How a nanobody meets a greasy helix and an exposed strand on RsiW

The target is the anti-sigma factor RsiW from Rhizobium, and the sequence used here may be only one domain of it. The site poses a mixed chemical problem. One part is a helix rich in leucine and alanine, which offers greasy surface but few polar handles. Beside it runs a strand whose backbone can hydrogen-bond with a partner laid alongside, and whose side chains range from oily to positively charged. A good binder has to cover the grease, satisfy the backbone and avoid burying polar groups without partners. The binder is a nanobody, a single antibody domain that reaches its target mainly through three loops, CDR1 to CDR3.

Everything below, structures and outcomes alike, is computed by a structural model; the effects are plausible but have not been measured.

Target, RsiW: MRADGSDALKLLASATIGGSVAIPDLTKAGYRLMGGRVVPTSHGSGFMLMYDNDKGSRLVMLTRRMKVDQDKQMVASDQRDIRAWSWASNGLGYSLVGAIGSDDLHPIADEIRSQI
Starting nanobody: EVQLVESGGGLVQPGGSLRLSCAASGFTISNSVMAWFRQAPGKEREGVSGINLAGGSPYYADSVKGRFTISSDNAKNTVYLQMNSLRPEDTAVYYCARITPLVYLGSDTRTLVYWGKGTLVTVSS

The predicted pose of the binder on its target:
């Protein structure tokens, strides 16, 4: 069976995480889904989704299995020029990462959370 | 050409064990992302276990964690799925897959995922 790029992305994410993985639609925020990749973590493989917009802004969403903190409220972090909102739900950890301000990133993270 | 051939499926009672094999040809598994998927009747195909054989730790679906183990024998170019404490809900066709670790949308998916033919596992009294 042959699949298009969206099917292949979902299959790779599922194999990486070991279960169904949501692929958020961020078009309301002006972001297009560009693809995804496996990323190594200290606790196994995670999965990264990549988005961009018409102004050259890029967002990355990392999904990973959580061994602790199976459900966690959203937490901001700030590392130099990189801003992130991280949370956990039903044993999966999520991080939305970008080079825009945390207040601008927050509504996008909220939209992702409503789709998961 | 790339081929993945699964074997080891069959009928087993609840609580039993099976070992699935995936013999690969046309590439060397030792640098690949290899995975097992399953599709139960009336359900979508789901990931069961995966591993980056170049140096990763395996992943397992929560429903099989502690019961299933993915492993490999690089000399035989073969990936295994040891399935213990089997339950009726594990009944499915099991597929071996080789997956590229990067997908750009718009890529030709025939070069991204290579599937085996599948092997049926039935867990029933």
């Amino acid at each position: 069976m042959r699949a298009d790029g969206s099917d292949a992305l979902k299959l790779l994410a599922s194999a990486t995480i070991g279960g169904s993985v949501a692929i958020p639609d961020l078009t309301k925020a002006g972001y297009r889904l560009m693809g995804g990749r496996v990323v190594p973590t200290s606790h196994g493989s995670g999965f990264m989704l990549m988005y961009d917009n018409d102004k050259g802004s890029r967002l990355v969403m990392l999904t990973r299995r959580m061994k602790v903190d199976q459900d966690k409220q959203m937490v901001a972090s700030d590392q130099r020029d990189i801003r992130a909102w991280s949370w956990a739900s039903n044993g999966l950890g999520y991080s939305l990462v970008g080079a825009i301000g945390s207040d601008d990133l927050h509504p996008i993270a909220d939209e992702i959370r409503s789709q998961i | 050409e790339v081929q993945l051939v699964e074997s080891g499926g069959g009928l087993v009672q609840p609580g039993g064990s099976l070992r699935l094999s995936c013999a690969a040809s046309g590439f060397t598994i030792s640098n690949s992302v290899m995975a097992w998927f399953r599709q139960a009747p009336g359900k979508e195909r789901e990931g069961v276990s995966g591993i980056n054989l170049a140096g990763g730790s395996p992943y397992y679906a929560d429903s099989v964690k502690g019961r299933f183990t993915i492993s490999s024998d690089n000399a035989k170019n073969t990936v295994y799925l040891q399935m213990n404490s089997l339950r009726p809900e594990d009944t499915a066709v099991y597929y071996c897959a080789r997956i590229t670790p990067l997908v750009y949308l718009g890529s030709d998916t025939r070069t991204l995922v290579y599937w085996g033919k599948g092997t049926l596992v039935t867990v029933s009294s």

Residues are numbered sequentially along each chain as shown, not by an antibody scheme. In the starting model, the binder's CDR3 does most of the work. Its Pro101, Val103 and Leu105 form backbone hydrogen bonds with the target's Val38, Gly36 and Met34. The side chains of Val103 and Leu105 also lie against the target's helix, where Ile99 covers Leu12 and Leu112 covers Ala8. Phe37, from the binder's framework, rests on Leu11. This design is the first parent, and each candidate is compared with the parent of its moment.

The first candidate carries Thr109→Arg, late in CDR3. The Thr109→Arg change seems to do nothing much to predicted binding, so the parent stays. Thr109 grazes the target's Arg2, Asp4 and Gly5; Arg109 grazes only Arg2. An arginine beside another arginine has little to gain, since like charges repel, which may be why the longer side chain brings no benefit.

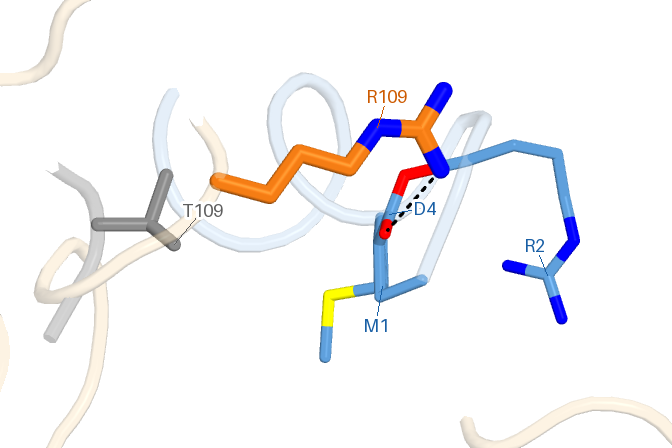
Close-up of Thr109→Arg near the target's Met1, Arg2 and Asp4, with the old side chain in gray, the new one in orange and the target's residues in blue. Each close-up shows one of several predicted models, with close polar atoms joined by dashes; the discussion ignores those that don't recur across predictions.

The next candidate carries Pro101→Gln, in the part of CDR3 that runs beside the target's strand. With Pro101→Gln in place, predicted binding falls, and the parent is kept. Pro101 lies against Val38 and shares a backbone hydrogen bond with it. For Gln101 the model cannot settle on a reliable placement, so its contacts cannot be compared. A polar side chain facing valine is probably a poor match.

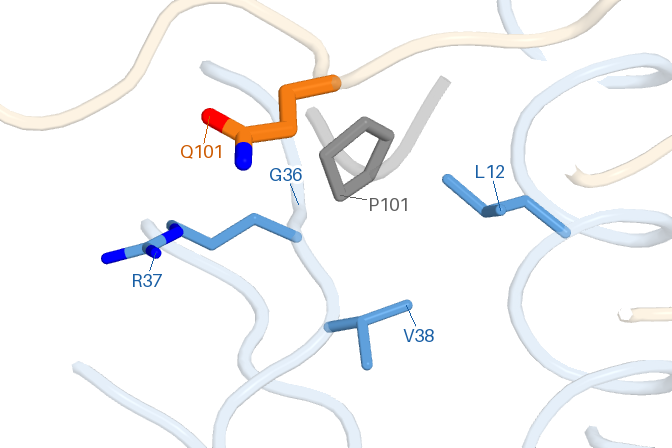
Close-up of Pro101→Gln near the target's Leu12, Gly36, Arg37 and Val38.

Back at position 109, a candidate tries Thr109→Leu, a greasy side chain in place of a small polar one. Given Thr109→Leu, the model would expect binding that is essentially unaltered, and the parent stays. The light touches on Arg2, Asp4 and Gly5 give way to a firmer contact with Asp4 alone. Leucine cannot answer aspartate's charge, so the closer contact may be worth little.

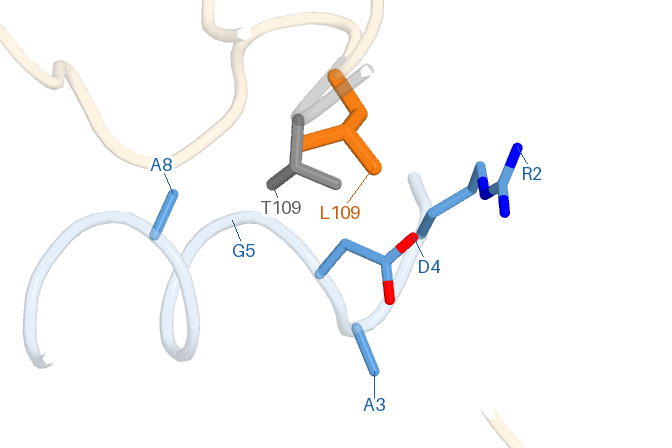
Close-up of Thr109→Leu near the target's Arg2, Ala3, Asp4, Gly5 and Ala8.

The same position then receives a positive charge, Thr109→Lys. The Thr109→Lys change seems to do nothing appreciable to predicted binding, and the parent remains. Asp4 might look like a natural partner for lysine, but Lys109 makes no lasting contact with the target in the model. A long, flexible side chain may simply stay in water here.

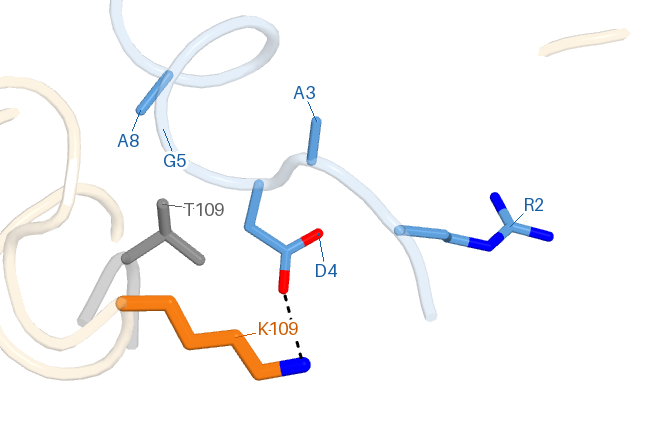
Close-up of Thr109→Lys near the target's Arg2, Ala3, Asp4, Gly5 and Ala8.

Attention moves to CDR2, where a candidate carries Tyr59→Ile. With Tyr59→Ile in place, predicted binding stays level, so the parent is unchanged. Tyr59 has no lasting contact in this parent, while Ile59 settles against the target's Ser14, Ala15 and Gly18. The new contacts are with small residues, which perhaps offer isoleucine too little surface to matter.

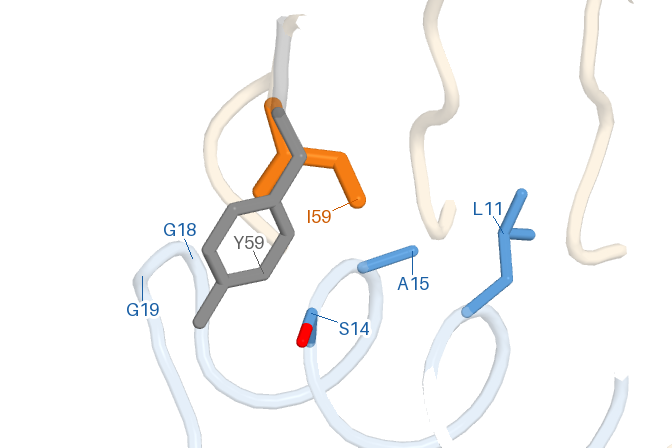
Close-up of Tyr59→Ile near the target's Leu11, Ser14, Ala15, Gly18 and Gly19.

The next candidate makes two mutations in CDR2, Asn52→Leu/Ser57→Asn. Given Asn52→Leu/Ser57→Asn, the model would expect binding that is improved, and both mutations carry forward into a new parent. Neither original residue holds a lasting contact. Leu52 now rests on the target's Thr16, and Asn57 grazes Ala15, Ile17, Gly18 and Arg65. Trading a polar side chain for a greasy one at 52 may help cover the end of the helix, but the two were made together, so the gain cannot be divided between them.

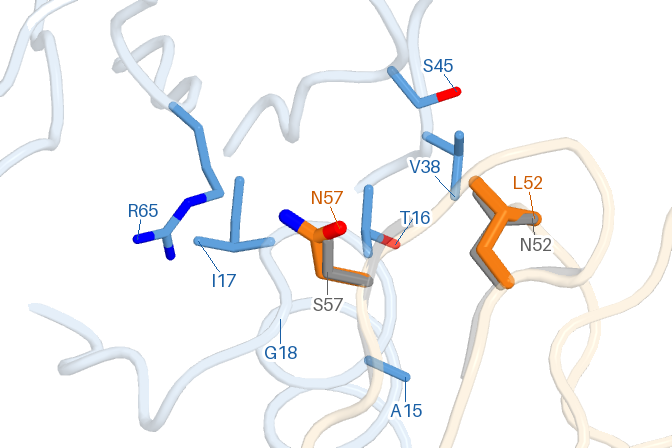
Close-up of Asn52→Leu/Ser57→Asn near the target's Ala15, Thr16, Ile17, Gly18, Val38, Ser45 and Arg65.

Thr109→Leu returns, this time on the new parent. The Thr109→Leu change now seems to hurt predicted binding, and the parent is kept. In this parent, the side chain of Thr109 hydrogen-bonds to the backbone of the target's Ala3 and also touches Ala3 and Asp4. Leu109 keeps both touches but has no polar group to make the hydrogen bond. That loss is a likely reason, and it fits the earlier neutral result, when there was no such bond to lose.

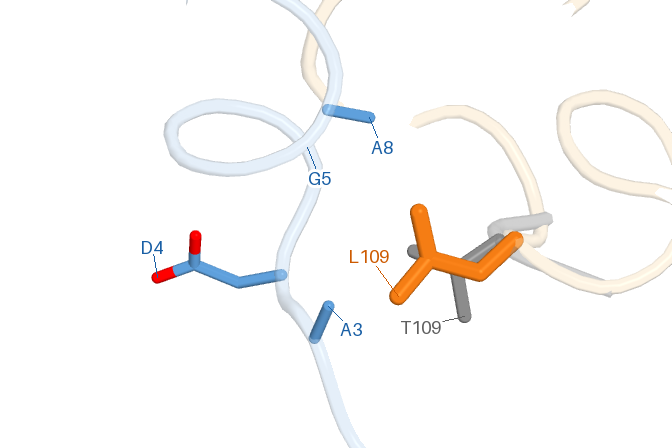
Close-up of Thr109→Leu on the new parent, near the target's Ala3, Asp4, Gly5 and Ala8.

Position 101 is tried again with Pro101→Leu, which keeps the side chain greasy. With Pro101→Leu in place, predicted binding falls sharply, and the parent stays. Pro101 still has its contact and backbone hydrogen bond with Val38, whereas the model finds no dependable placement for Leu101. Greasiness alone evidently does not make a substitute for proline here, and the contacts do not say why.

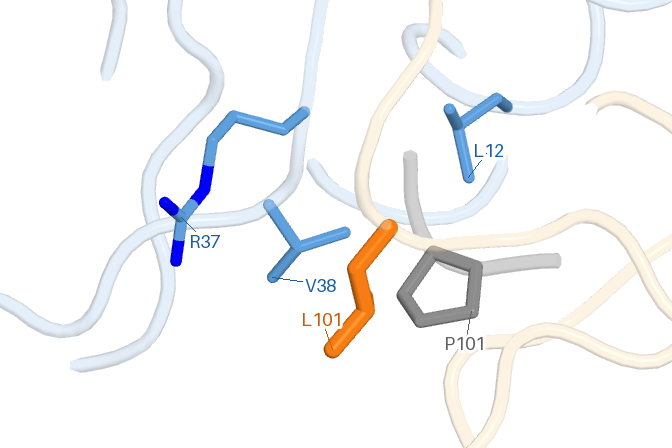
Close-up of Pro101→Leu near the target's Leu12, Arg37 and Val38.

A candidate then carries Val103→His, at the center of CDR3. Given Val103→His, the model would expect binding that is diminished, and the parent is kept. Val103 lies on the target's Ala8 and Leu9 while its backbone bonds with Gly36. His103 keeps Leu9 and the Gly36 bond, and its side chain adds a hydrogen bond to the backbone of Gly5, but it loses Ala8. The polar ring is probably a poorer fit for this greasy patch, even with a new hydrogen bond.

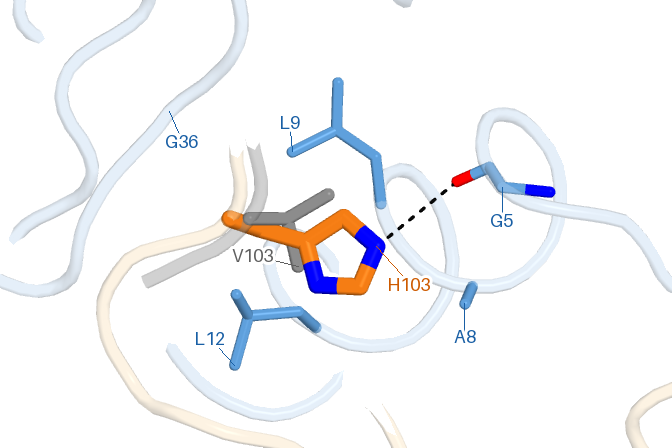
Close-up of Val103→His near the target's Gly5, Ala8, Leu9, Leu12 and Gly36.

Its neighbor is next, with Tyr104→Asn. The Tyr104→Asn change seems to hurt predicted binding, and the parent remains. Tyr104 rests on the target's Met50; Asn104 loses that and only grazes Met34, although the binder's Leu105 picks up Gly35. A small polar amide is likely a poor exchange for a broad aromatic ring beside methionine.

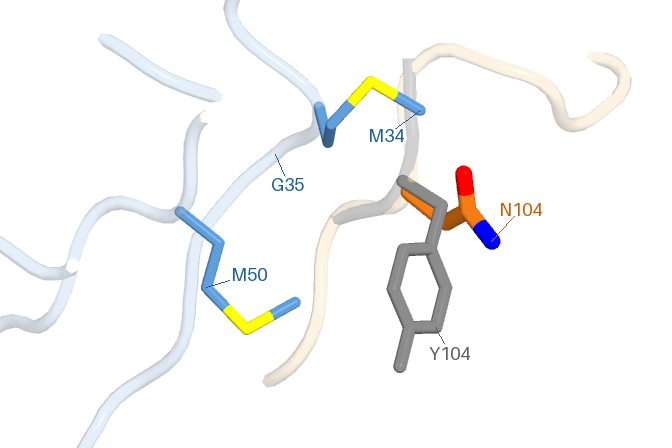
Close-up of Tyr104→Asn near the target's Met34, Gly35 and Met50.

Position 103 is revisited with Val103→Ile, which adds a single carbon. With Val103→Ile in place, predicted binding rises, and the mutation joins the parent. Ile103 keeps everything valine had, namely Ala8, Leu9 and the backbone bond with Gly36, and also reaches Leu12. A slightly larger greasy side chain probably covers more of the helix, consistent with the poorer showing of histidine.

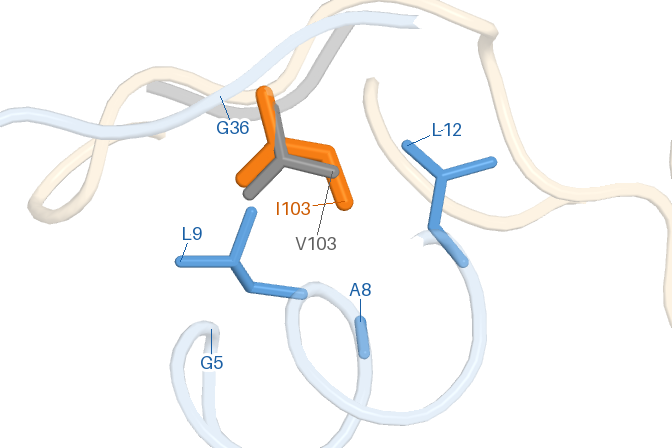
Close-up of Val103→Ile near the target's Gly5, Ala8, Leu9, Leu12 and Gly36.

Another candidate makes two CDR3 mutations, Pro101→Tyr/Tyr104→Thr. Given Pro101→Tyr/Tyr104→Thr, the model would expect binding that is greatly diminished, so neither is kept. The whole binder shifts on the target. Tyr101 touches Arg37 and Val38, and its side chain hydrogen-bonds to Val38's backbone, while Thr104 loses Met50. The binder's Gly106 and Asp108 gain polar contacts with the target's Arg58, but Ile103 gives up Ala8 and Leu9. Losing that greasy cover may be costly, though the pair does not reveal which mutation is responsible.

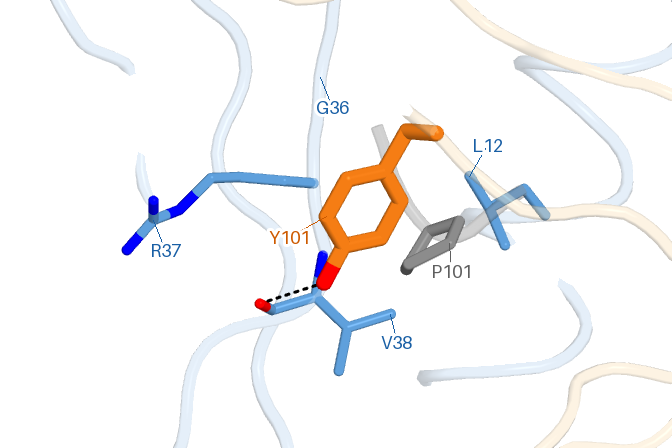
Close-up of Pro101→Tyr from the Pro101→Tyr/Tyr104→Thr candidate, near the target's Leu12, Gly36, Arg37 and Val38.

In CDR2, a candidate carries Gly50→Asp. The Gly50→Asp change seems to hurt predicted binding badly, and the parent stays. Gly50 sits close to the target's Leu11 and Ala15, just grazing them. Asp50 has no trustworthy placement in the model. A larger, negatively charged side chain next to leucine and alanine is likely to be unwelcome.

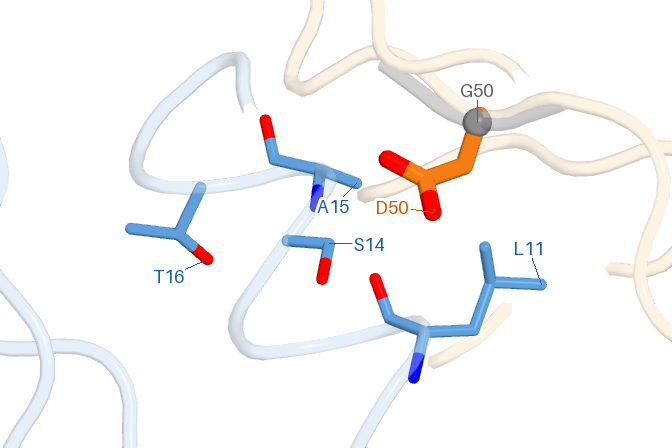
Close-up of Gly50→Asp near the target's Leu11, Ser14, Ala15 and Thr16.

Early in CDR3, the next candidate carries Thr100→His. With Thr100→His in place, predicted binding rises, and the mutation is carried forward. The contacts do not explain it: threonine and histidine alike only graze the target's Leu12. The result is best taken as a computed preference without a visible cause.

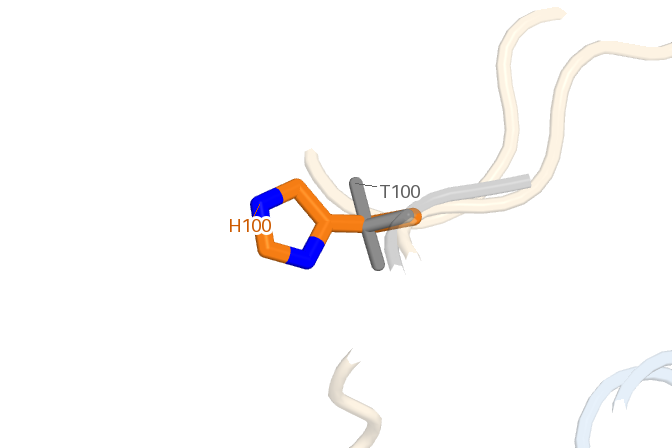
Close-up of Thr100→His, with no target residue close enough to be drawn.

Two CDR2 mutations follow, Leu52→Trp/Pro58→Ser. Given Leu52→Trp/Pro58→Ser, the model would expect binding that is diminished, and the parent is kept. On paper the contacts look richer: Trp52 keeps Thr16, adds Val38 and hydrogen-bonds to Ser45, while Ser58 grazes Ala15 as well as Gly18. Elsewhere, the binder's Trp115 loses the target's Met1. That loss may not account for the whole result, and the two mutations cannot be separated.

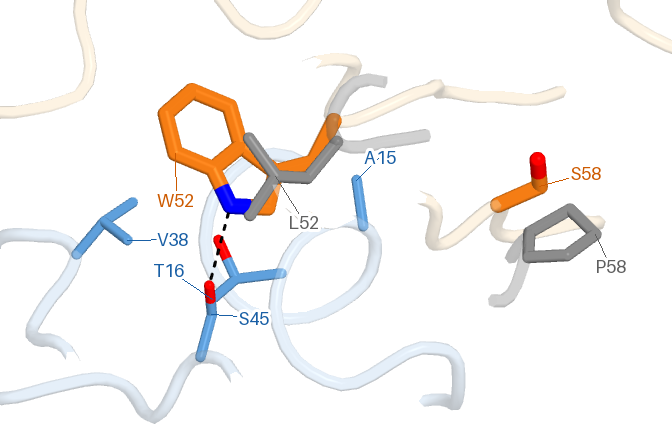
Close-up of Leu52→Trp/Pro58→Ser near the target's Ala15, Thr16, Val38 and Ser45.

The next pair, in CDR3, is conservative: Ile99→Leu/Tyr104→Phe. The Ile99→Leu/Tyr104→Phe change seems to do nothing notable to predicted binding, so the parent stays. Leu99 covers the target's Leu11 and Leu12 just as Ile99 does, and Phe104 still rests on Met50. Similar size and greasiness at 99, and a retained aromatic ring at 104, probably explain the level result.

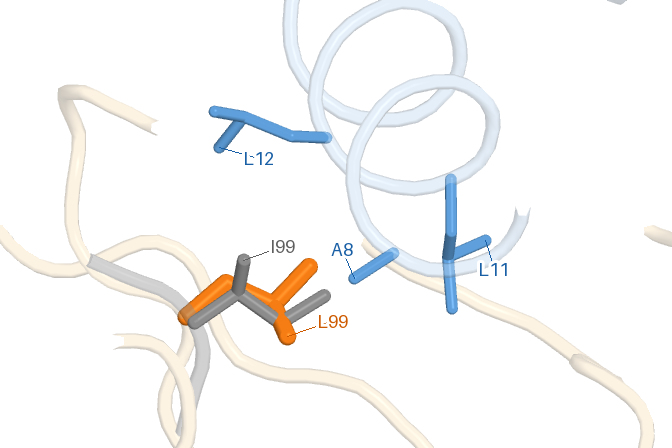
Close-up of Ile99→Leu from the Ile99→Leu/Tyr104→Phe candidate, near the target's Ala8, Leu11 and Leu12.

A candidate then joins CDR2 and CDR3 mutations, Pro58→Glu/Pro101→Tyr. With Pro58→Glu/Pro101→Tyr in place, predicted binding stays level, and neither is adopted. Tyr101 keeps proline's contact and backbone hydrogen bond with Val38, which may be why it is tolerated here. Glu58 grazes Ala15, Gly18 and Gly19, and the side chain of the binder's Asn57 gains a hydrogen bond to Thr16's backbone. One mutation could still be masking the other.

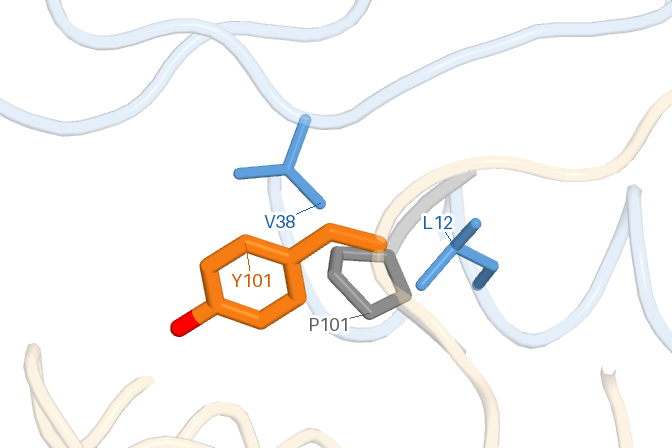
Close-up of Pro101→Tyr from the Pro58→Glu/Pro101→Tyr candidate, near the target's Leu12 and Val38.

The last candidate carries Leu102→His/Tyr104→Ala, both in CDR3. Given Leu102→His/Tyr104→Ala, the model would expect binding that is about unaltered, and the parent stands. His102 still lies against the target's Arg37. Ala104 loses Met50 and only grazes Met34 and Gly35, yet no penalty appears. Alanine at least avoids placing a polar group there, as asparagine did, but a benefit from His102 could also be hiding a cost.

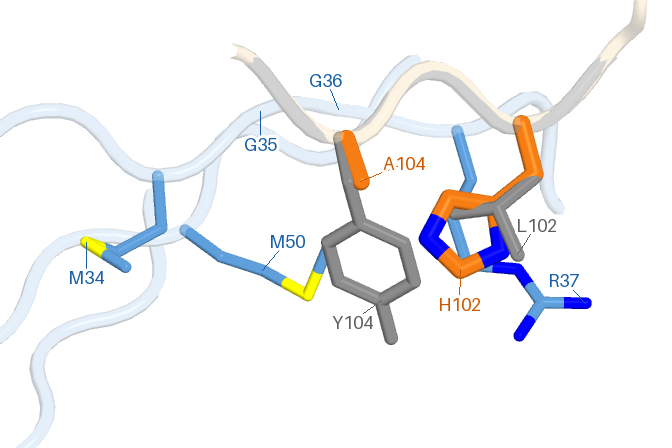
Close-up of Leu102→His/Tyr104→Ala near the target's Met34, Gly35, Gly36, Arg37 and Met50.

The best design overall is therefore the last parent, carrying Asn52→Leu, Ser57→Asn, Thr100→His and Val103→Ile. Its predicted binding is far better than the starting design's, though the modelled interface earns only moderate confidence.

Final nanobody: EVQLVESGGGLVQPGGSLRLSCAASGFTISNSVMAWFRQAPGKEREGVSGILLAGGNPYYADSVKGRFTISSDNAKNTVYLQMNSLRPEDTAVYYCARIHPLIYLGSDTRTLVYWGKGTLVTVSS

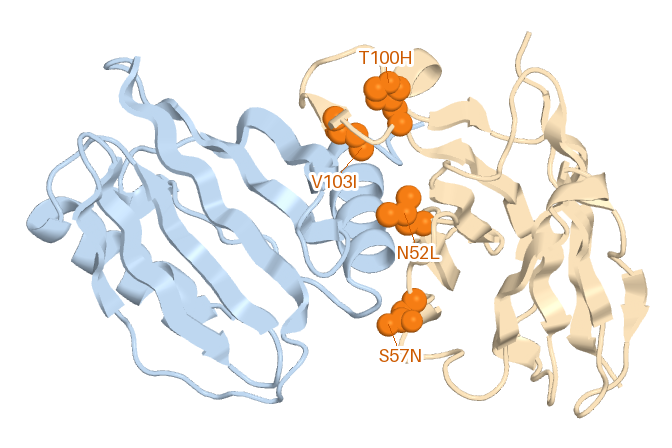
The whole final complex, with the target in pale blue, the binder in pale orange and the side chains that differ from the start as orange spheres.

What the predictions favor is a binder that lays greasy side chains on the helix and keeps its CDR3 backbone bonded to the strand. Position 103 is the clearest case: it wants a branched, greasy side chain, with isoleucine ahead of valine and histidine behind both. Position 99 appears content with either isoleucine or leucine over Leu11 and Leu12. Leu105, never varied here, joins the greasy contact to a backbone bond with Met34.

At 101, proline is the safest choice. Glutamine and leucine both do worse, while tyrosine is tolerated in one pairing and part of a steep loss in another. Position 104 suits an aromatic ring over Met50; asparagine is disfavored, and alanine passes only alongside a second mutation. At 109, threonine's small polar side chain serves well once it can reach Ala3's backbone.

In CDR2, leucine at 52 and asparagine at 57 are favored as a pair, and glycine at 50 should be left small and uncharged. Histidine at 100 is worth keeping, though its benefit has no visible explanation. The main things to avoid are charge or unneeded polarity against the greasy helix, and changes that unsettle CDR3 along the strand. Added contacts alone are a weak guide, since several candidates gain them without any predicted benefit.